User: The target is the bacterial biotin carboxyl carrier protein of acetyl-CoA carboxylase: MWKDKLKEVIYILENSDINEIEVRFWFRKIKVTKKPPIINSDISNLSPNIVTSSPDQPTISKEKEDVIAPKEDANTFTVRSPMPGTFYSSPDPDSDSFIHINDSLNEGDTMCIVEAMKIMNEIQCERSGTVKEILVEDGNPVEFDQPLFILNCSS

The starting binder is a 65-residue miniprotein: GYYYDVPAYYEVYRRDGRWYVTFYARRGGLYVRVLFEVGEERPSYYEVRRRYRESERVFYILFNQ

Predicted complex (target, then binder):
């Protein structure tokens, strides 16, 4: 029910760094703002000069990645990026990486984030296995279909 | 796919000497925007990403049945 959802959202707002949540549906608008002890007079500035619009990425044909496909073992699986973007190995700089070499992973575990066009996508493990190699460093750009990780799968 | 099926966009802007980050997503007739006041310095990408994960909790609750 929407009432239960709003209770959870308010709980998150009160227990996080979020300052405001705005929800619109049809012709209704609900805006929940955290208590103003810190927000004394910020209402006068409405984001006037913004940059916005993510850069459109025209279809850039990068078919010739001479990626030397790592096909070392018959029991390995290569995890590849589903899109060009920037690779991030952890949820934030103060956190440990999502995964490390020799970690055992289950299907659905988060391995990294690839951010493109201001869209953040978590890359989740597609099958159980153990991390054999991590092929990209944090903060580096990646291309479509670029190998990111090699897993050992149990055969 | 592997992601929940609603892309979220973000903007970083400065207002009254302070920086803000907003994340927003839309599906169907539902639009959700989450705002963070960051402070006096422009947030780094890692700071934006950390706040995105908090917004993701809100989006998950509001966009899921």
């Amino acid at each position: 029910m929407w009432k239960d959802k709003l209770k959870e959202v308010i709980y998150i707002l009160e227990n996080s760094d979020i300052n405001e949540i705005e929800v619109r549906f049809w012709f209704r608008k609900i805006k929940v703002t955290k208590k103003p002890p810190i927000i004394n007079s910020d209402i006068s500035n409405l984001s006037p000069n913004i940059v916005t619009s993510s850069p459109d990425q025209p279809t850039i044909s990068k078919e010739k990645e001479d990626v030397i496909a790592p096909k070392e073992d018959a029991n390995t699986f290569t995890v590849r990026s589903p899109m060009p973007g920037t690779f991030y190995s952890s949820p934030d700089p103060d956190s440990d990486s999502f995964i490390h070499i020799n970690d055992s992973l289950n299907e659905g575990d988060t391995m990294c984030i690839v951010e493109a066009m201001k869209i953040m996508n978590e890359i989740q493990c597609e099958r159980s296995g153990t991390v054999k190699e991590i092929l990209v460093e944090d903060g580096n750009p990646v291309e479509f279909d670029q190998p990111l990780f090699i897993l050992n799968c149990s055969s | 796919g592997y992601y929940y099926d609603v892309p979220a966009y973000y903007e970083v802007y400065r207002r009254d000497g302070r920086w803000y980050v907003t994340f927003y997503a839309r599906r169907g007739g539902l639009y959700v925007r989450v705002l963070f006041e960051v402070g006096e310095e422009r947030p780094s990408y890692y700071e934006v990403r950390r706040r995105y994960r908090e917004s993701e909790r809100v989006f998950y609750i509001l966009f899921n049945q």

Where do they meet?

Model: The binder's third strand pairs with the target strand from N19 to R24. The binder's helix lays V58, I61 and L62 against a largely hydrophobic patch that includes target W2, V9 and I12. Every structure and binding effect described here is a computational prediction, not a measurement.

User: Might the R49K+V58L variant be expected to bind more poorly?

Model: Yes, poorer binding is expected. In the binder's helix, R49 has no stable contact, while V58 nestles against target V9, I12 and I21. Leucine may fit there less well, but the variant cannot be placed reliably.

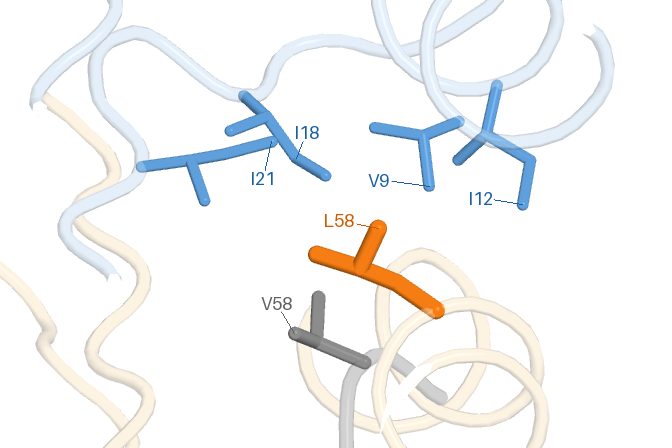
V58L near target V9, I12 and I21, with the old side chain gray, the new one orange and target residues blue. In every panel, a dashed line is a polar contact in that particular model; the text counts only contacts that most of the models share.

User: Would Y13F+R49L+V58L disrupt binding?

Model: Yes, predicted binding is worse. Binder Y13, in the first strand, has no lasting contact to lose, and the new arrangement is uncertain. V58L is a suspect because both variants share it, though neither isolates it.

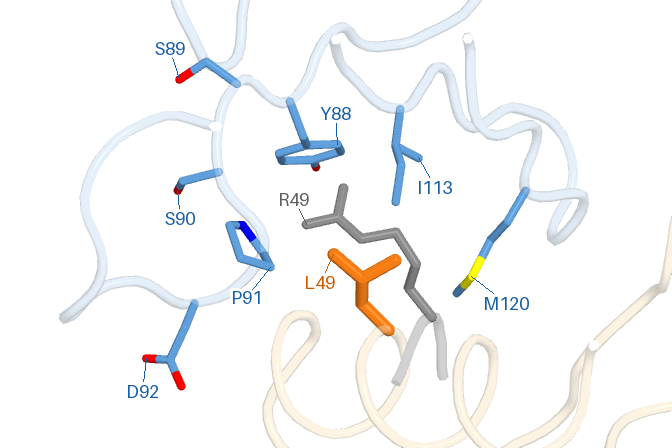
R49L near target Y88, P91, I113 and M120.

User: Does R49W+E56L improve binding?

Model: Yes, it is predicted to, and this becomes the working design. Two idle helix positions now reach a second target region: W49 rests on target P91, F98 and I113, and L56 on target E122. The broad indole plausibly suits that nonpolar patch. The binder also shifts, pairing its A8 backbone with target M120.

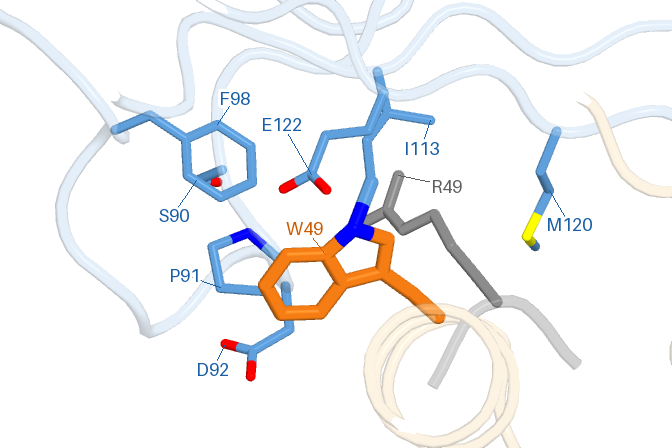
R49W near target P91, F98 and I113.

User: Is D5Y+H53's parent replaced, that is D5Y+R53H, likely to hurt the interaction?

Model: No, it is expected to help greatly, and both mutations are kept. Loop residue 5 trades a hydrogen bond to target N121 for wider packing across P82, N121 and I123, which may favor a ring. In the helix, H53 hydrogen-bonds to target E122 where arginine forms a salt bridge. The binder resettles, bringing its Y2 against target F77, R127 and C153.

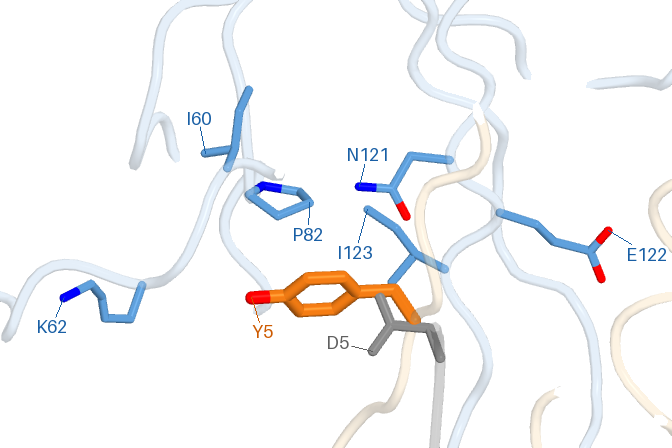
D5Y near target P82, N121 and I123.

User: Does Y24F+L62N weaken or strengthen the association?

Model: It weakens the modelled association sharply. Binder strand position 24 has no steady contact either way, but helix position 62 loses its packing on target W2 and V9. A polar amide probably suits that greasy surface poorly.

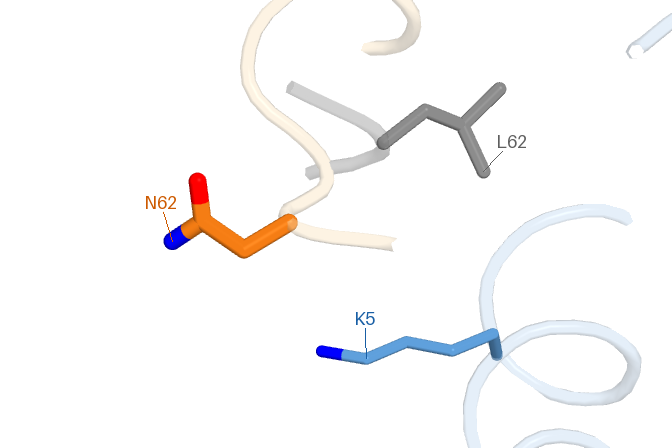
L62N near target K5, with the old binder overlaid on the new pose.

User: Might A8E+F36T+Q65M bind more poorly?

Model: Yes, far poorer binding is expected. In the working design, A8 pairs with target M120, F36 covers target D17 and I18, and terminal Q65 only grazes target K5. Either strand mutation could be costly, but without a dependable pose the cause stays open.

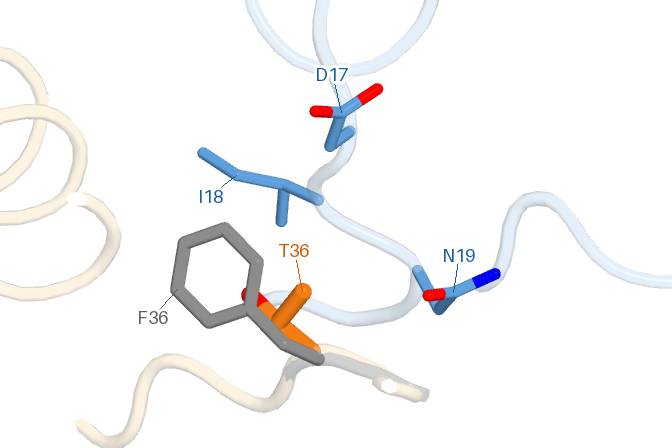
F36T near target D17, I18 and N19, with the variant overlaid on the earlier pose.

User: Would Y4D+R33S disrupt binding?

Model: Yes, severely, according to the prediction. Binder position 4 loses its backbone pairing with target Q124 and puts a negative charge near target E107. S33 keeps its strand pairing but forfeits salt bridges to target E20 and E22. Both changes look electrostatically unfavorable.

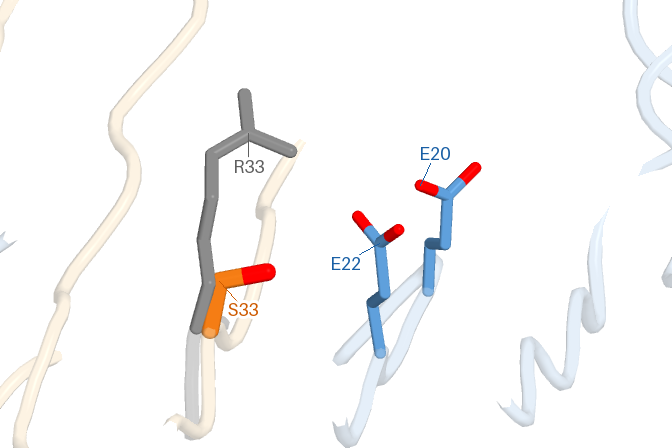
R33S near target E20 and E22.

User: Does Y3I+G28P improve binding?

Model: No, computed binding is much worse. Binder Y3 lies against target F77, V79 and I123 and hydrogen-bonds to the R80 backbone; isoleucine retains none of this. Loop position 28 makes no stable contact, though proline could alter the loop's shape.

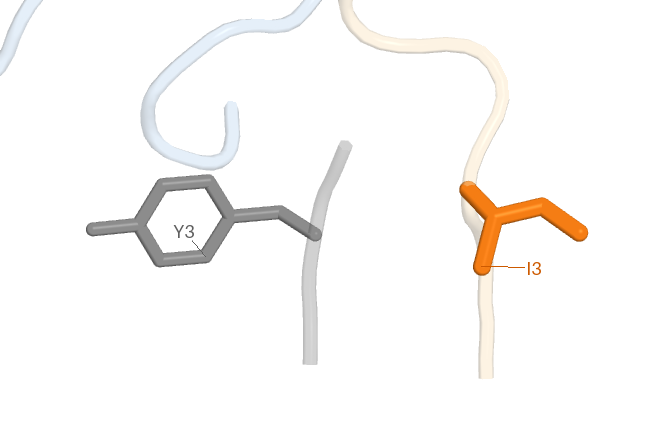
Y3I, with the old binder overlaid on the new pose and no target residue close enough to draw.

User: Is R50N+L56M+N64W likely to hurt the interaction?

Model: Yes, a large loss is predicted. Binder position 50 loses a marginal contact with target D17, position 56 moves from target E122 to Q124, and position 64 loses its backbone hydrogen bond to target K5. Their separate costs are unknown.

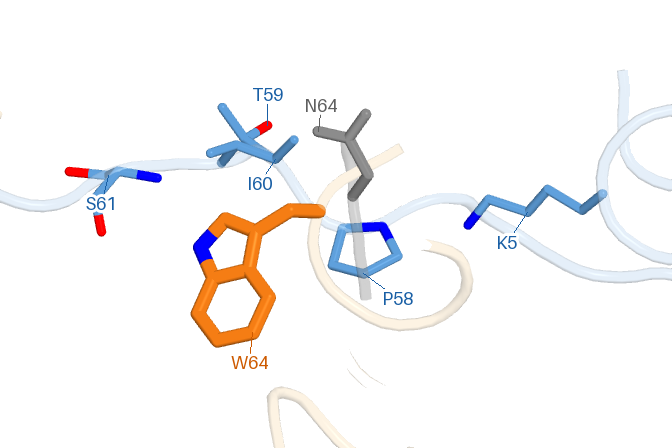
N64W near target K5 and P58 through S61.

User: Does Y3W+A8G weaken or strengthen the association?

Model: It is predicted to weaken it greatly. Binder W3 still reaches target V79 and I123 but loses F77 and the bond to R80. G8 no longer pairs with target M120, perhaps because flexible glycine supports a strand poorly.

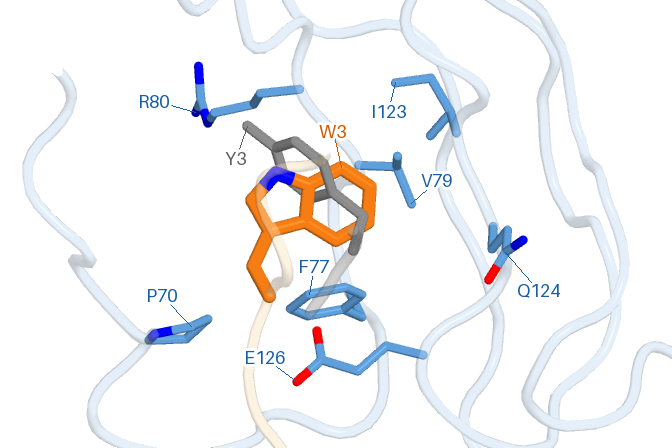
Y3W near target F77, V79, I123 and E126.

User: Might Y60F+I61L+L62T bind more poorly?

Model: Yes, much poorer binding is expected. At the binder helix's end, F60 skims target Q124, L61 exchanges target K5 and I12 for V9, and T62 leaves target W2 and V9. As with asparagine, a small polar residue at 62 may be the problem.

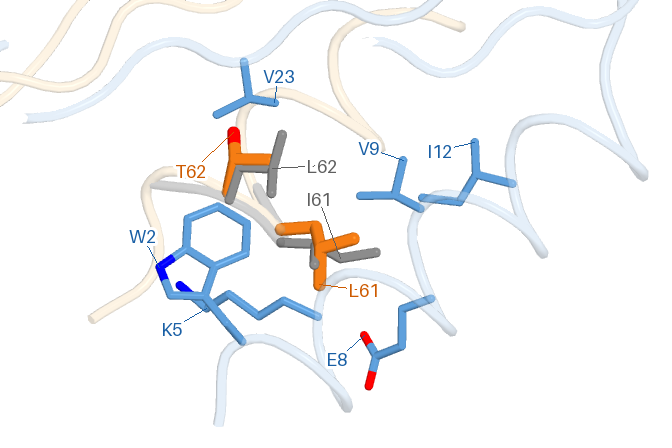
I61L+L62T near target W2, K5, V9 and I12.

User: Would R26N+Y46K+I61V disrupt binding?

Model: Yes, modelled binding falls steeply. Binder position 26 loses faint contacts, helix position 46 swaps packing on target P91 and D92 for a salt bridge to D94, and V61 touches target V9 instead of I12. The whole binder shifts, obscuring which change matters.

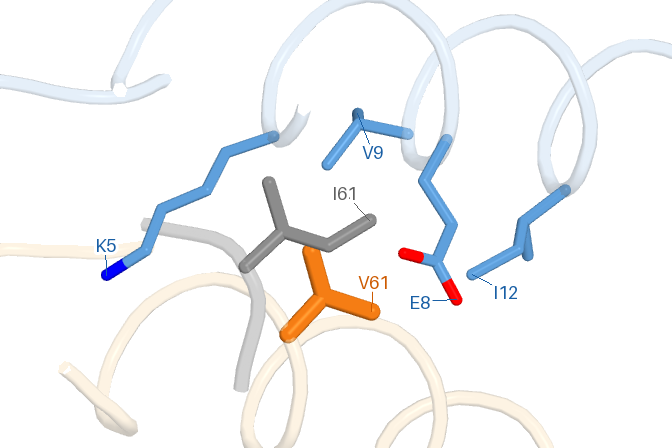
I61V near target K5, E8, V9 and I12.

User: Does Y45F+W49R improve binding?

Model: No, it makes predicted binding far worse. Lacking a hydroxyl, binder F45 loses the hydrogen bond to target E115. R49 bonds to the target backbone at S90 and P91 but gives up F98 and E122, suggesting that arginine is a poor substitute for the indole.

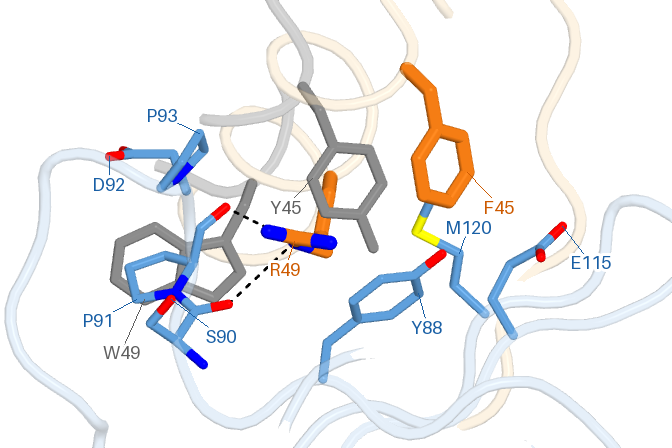
Y45F+W49R near target Y88, P91, E115 and M120.

User: Is Y52R+I61P likely to hurt the interaction?

Model: Yes, it is expected to hurt badly. Binder Y52 lies along target M120 to E122 and hydrogen-bonds to their backbone, while I61 meets the target helix. The variant has no trustworthy pose, but losing that ring and putting proline in a helix are both plausible causes.

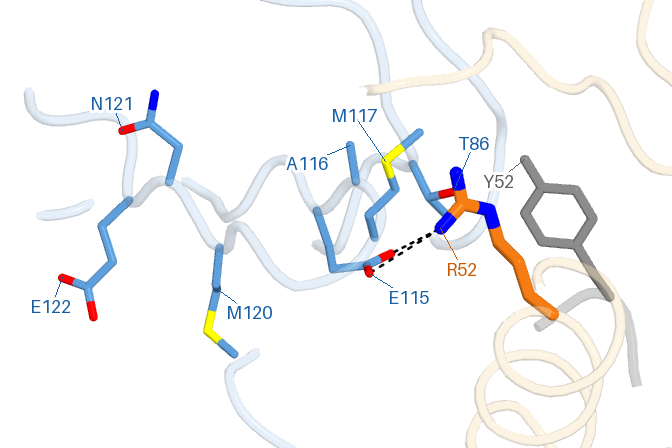
Y52R near target M120, N121 and E122.

User: Does W49R+H53R weaken or strengthen the association?

Model: It weakens the computed association substantially. Binder R53 gains a salt bridge to target E122 and packing on F98 and I113, while position 49 again loses target F98 and E122. Both W49R variants point toward the tryptophan mattering, though each carries another mutation.

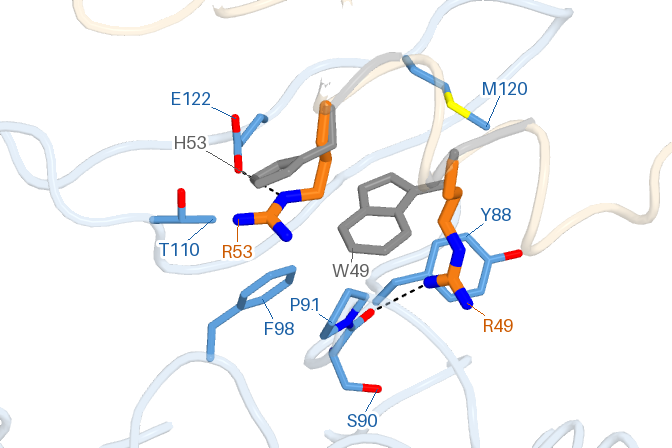
W49R+H53R near target Y88, F98 and E122, with the old binder overlaid on the new pose.

User: Might V34I+L62P bind more poorly?

Model: Yes, far weaker binding is expected. Binder strand position 34 keeps its contact with target I18, but P62 loses target W2 and V9 and may distort the helix. The binder shifts, and its R33 loses the salt bridge to target E22.

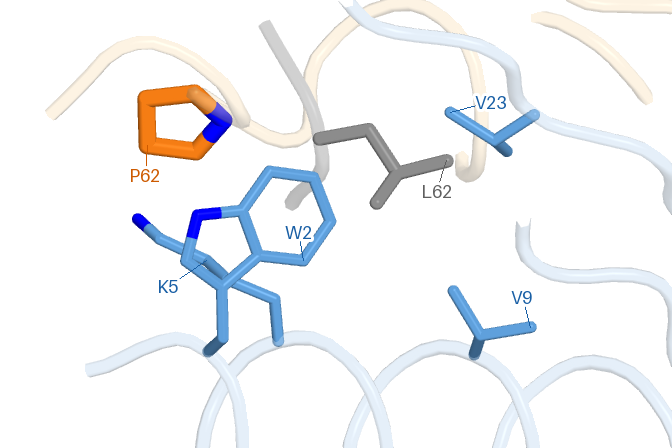
L62P near target W2, K5, V9 and V23.

User: Would E37N+N64W disrupt binding?

Model: Yes, predicted binding declines. Binder strand position 37 keeps its backbone bond to target N19, whereas W64 again loses the bond to target K5. A bulky ring may sit poorly in this terminal loop.

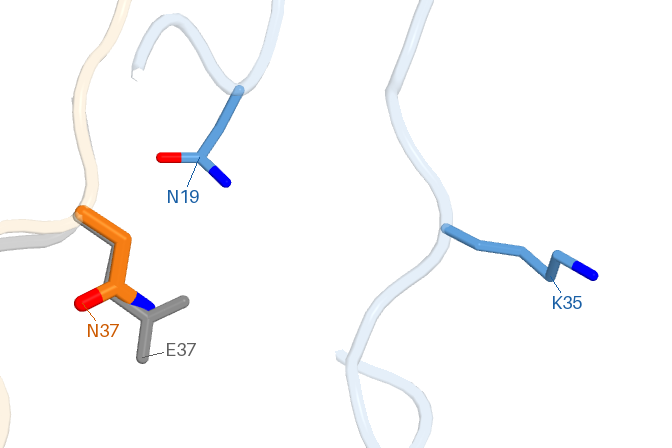
E37N near target N19 and K35.

User: Does Y4H+G29Q+N64Q improve binding?

Model: Yes, modelled binding improves, and these loop mutations join the working design. H4 keeps the backbone pairing with target Q124 and adds a hydrogen bond to it. Q29 pairs with and lies against target W26, which glycine only brushes. Q64 preserves the bond to target K5. The added bonds may secure both target regions.

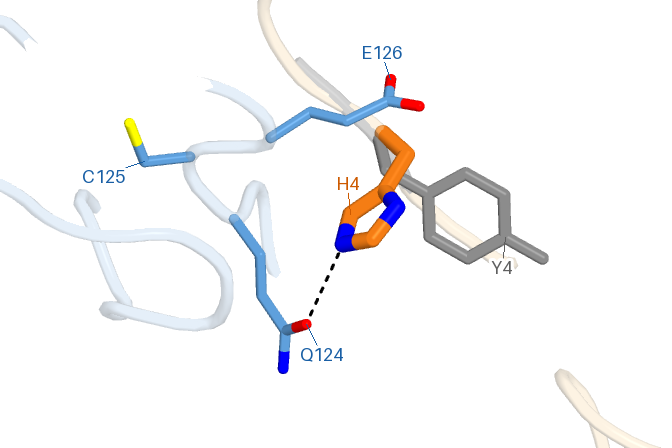
Y4H near target Q124, C125 and E126.

User: Is V34I+Y45R likely to hurt the interaction?

Model: No, it is predicted to help, and both mutations are kept. Binder I34 still meets target I18. R45 replaces a hydrogen bond to target E115 with a salt bridge, leans on target Y88 and bonds to the P91 backbone. That charge pairing may explain the gain, although I34 could contribute.

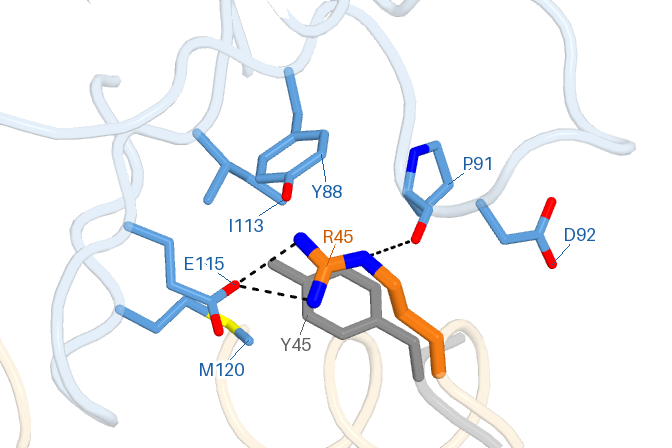
Y45R near target Y88, P91 and E115.

User: Which design is best overall?

Model: The one carrying Y4H+D5Y+G29Q+V34I+Y45R+R49W+R53H+E56L+N64Q, which is predicted to bind far better than the start: GYYHYVPAYYEVYRRDGRWYVTFYARRGQLYVRILFEVGEERPSRYEVWRRYHESLRVFYILFQQ

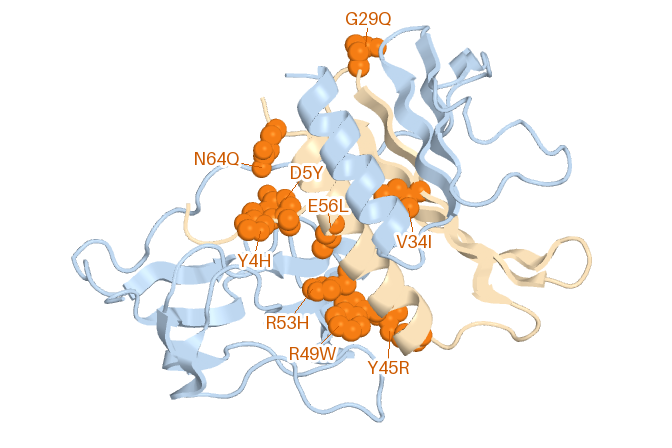
The final complex, with the target pale blue, the binder pale orange and mutated side chains as orange spheres.

User: What does this target want from a binder?

Model: The predictions favor gripping two regions, each through backbone pairing supported by side chains. Because the mutations come in groups, individual preferences are inferences.

In the first region, the binder's third strand pairs with target N19 to R24, with positive R33 facing target E22. Aliphatic binder residues V58, I61 and L62 cover the patch around target W2, V9 and I12.

In the second, binder Y2, H4, A8 and Y10 pair with the target backbone between K118 and E126. Aromatic side chains are favored at binder 3, 5, 46, 49 and 52, notably tryptophan against target P91, F98 and I113. So are arginine at 45 beside target E115, and histidine at 53 and leucine at 56 beside target E122.

The predictions argue against polar residues at binder 62, proline in the helix, leucine at 58, acidic residues at 4 or 8, glycine at 8, tryptophan at 64, and replacing Y3 or W49.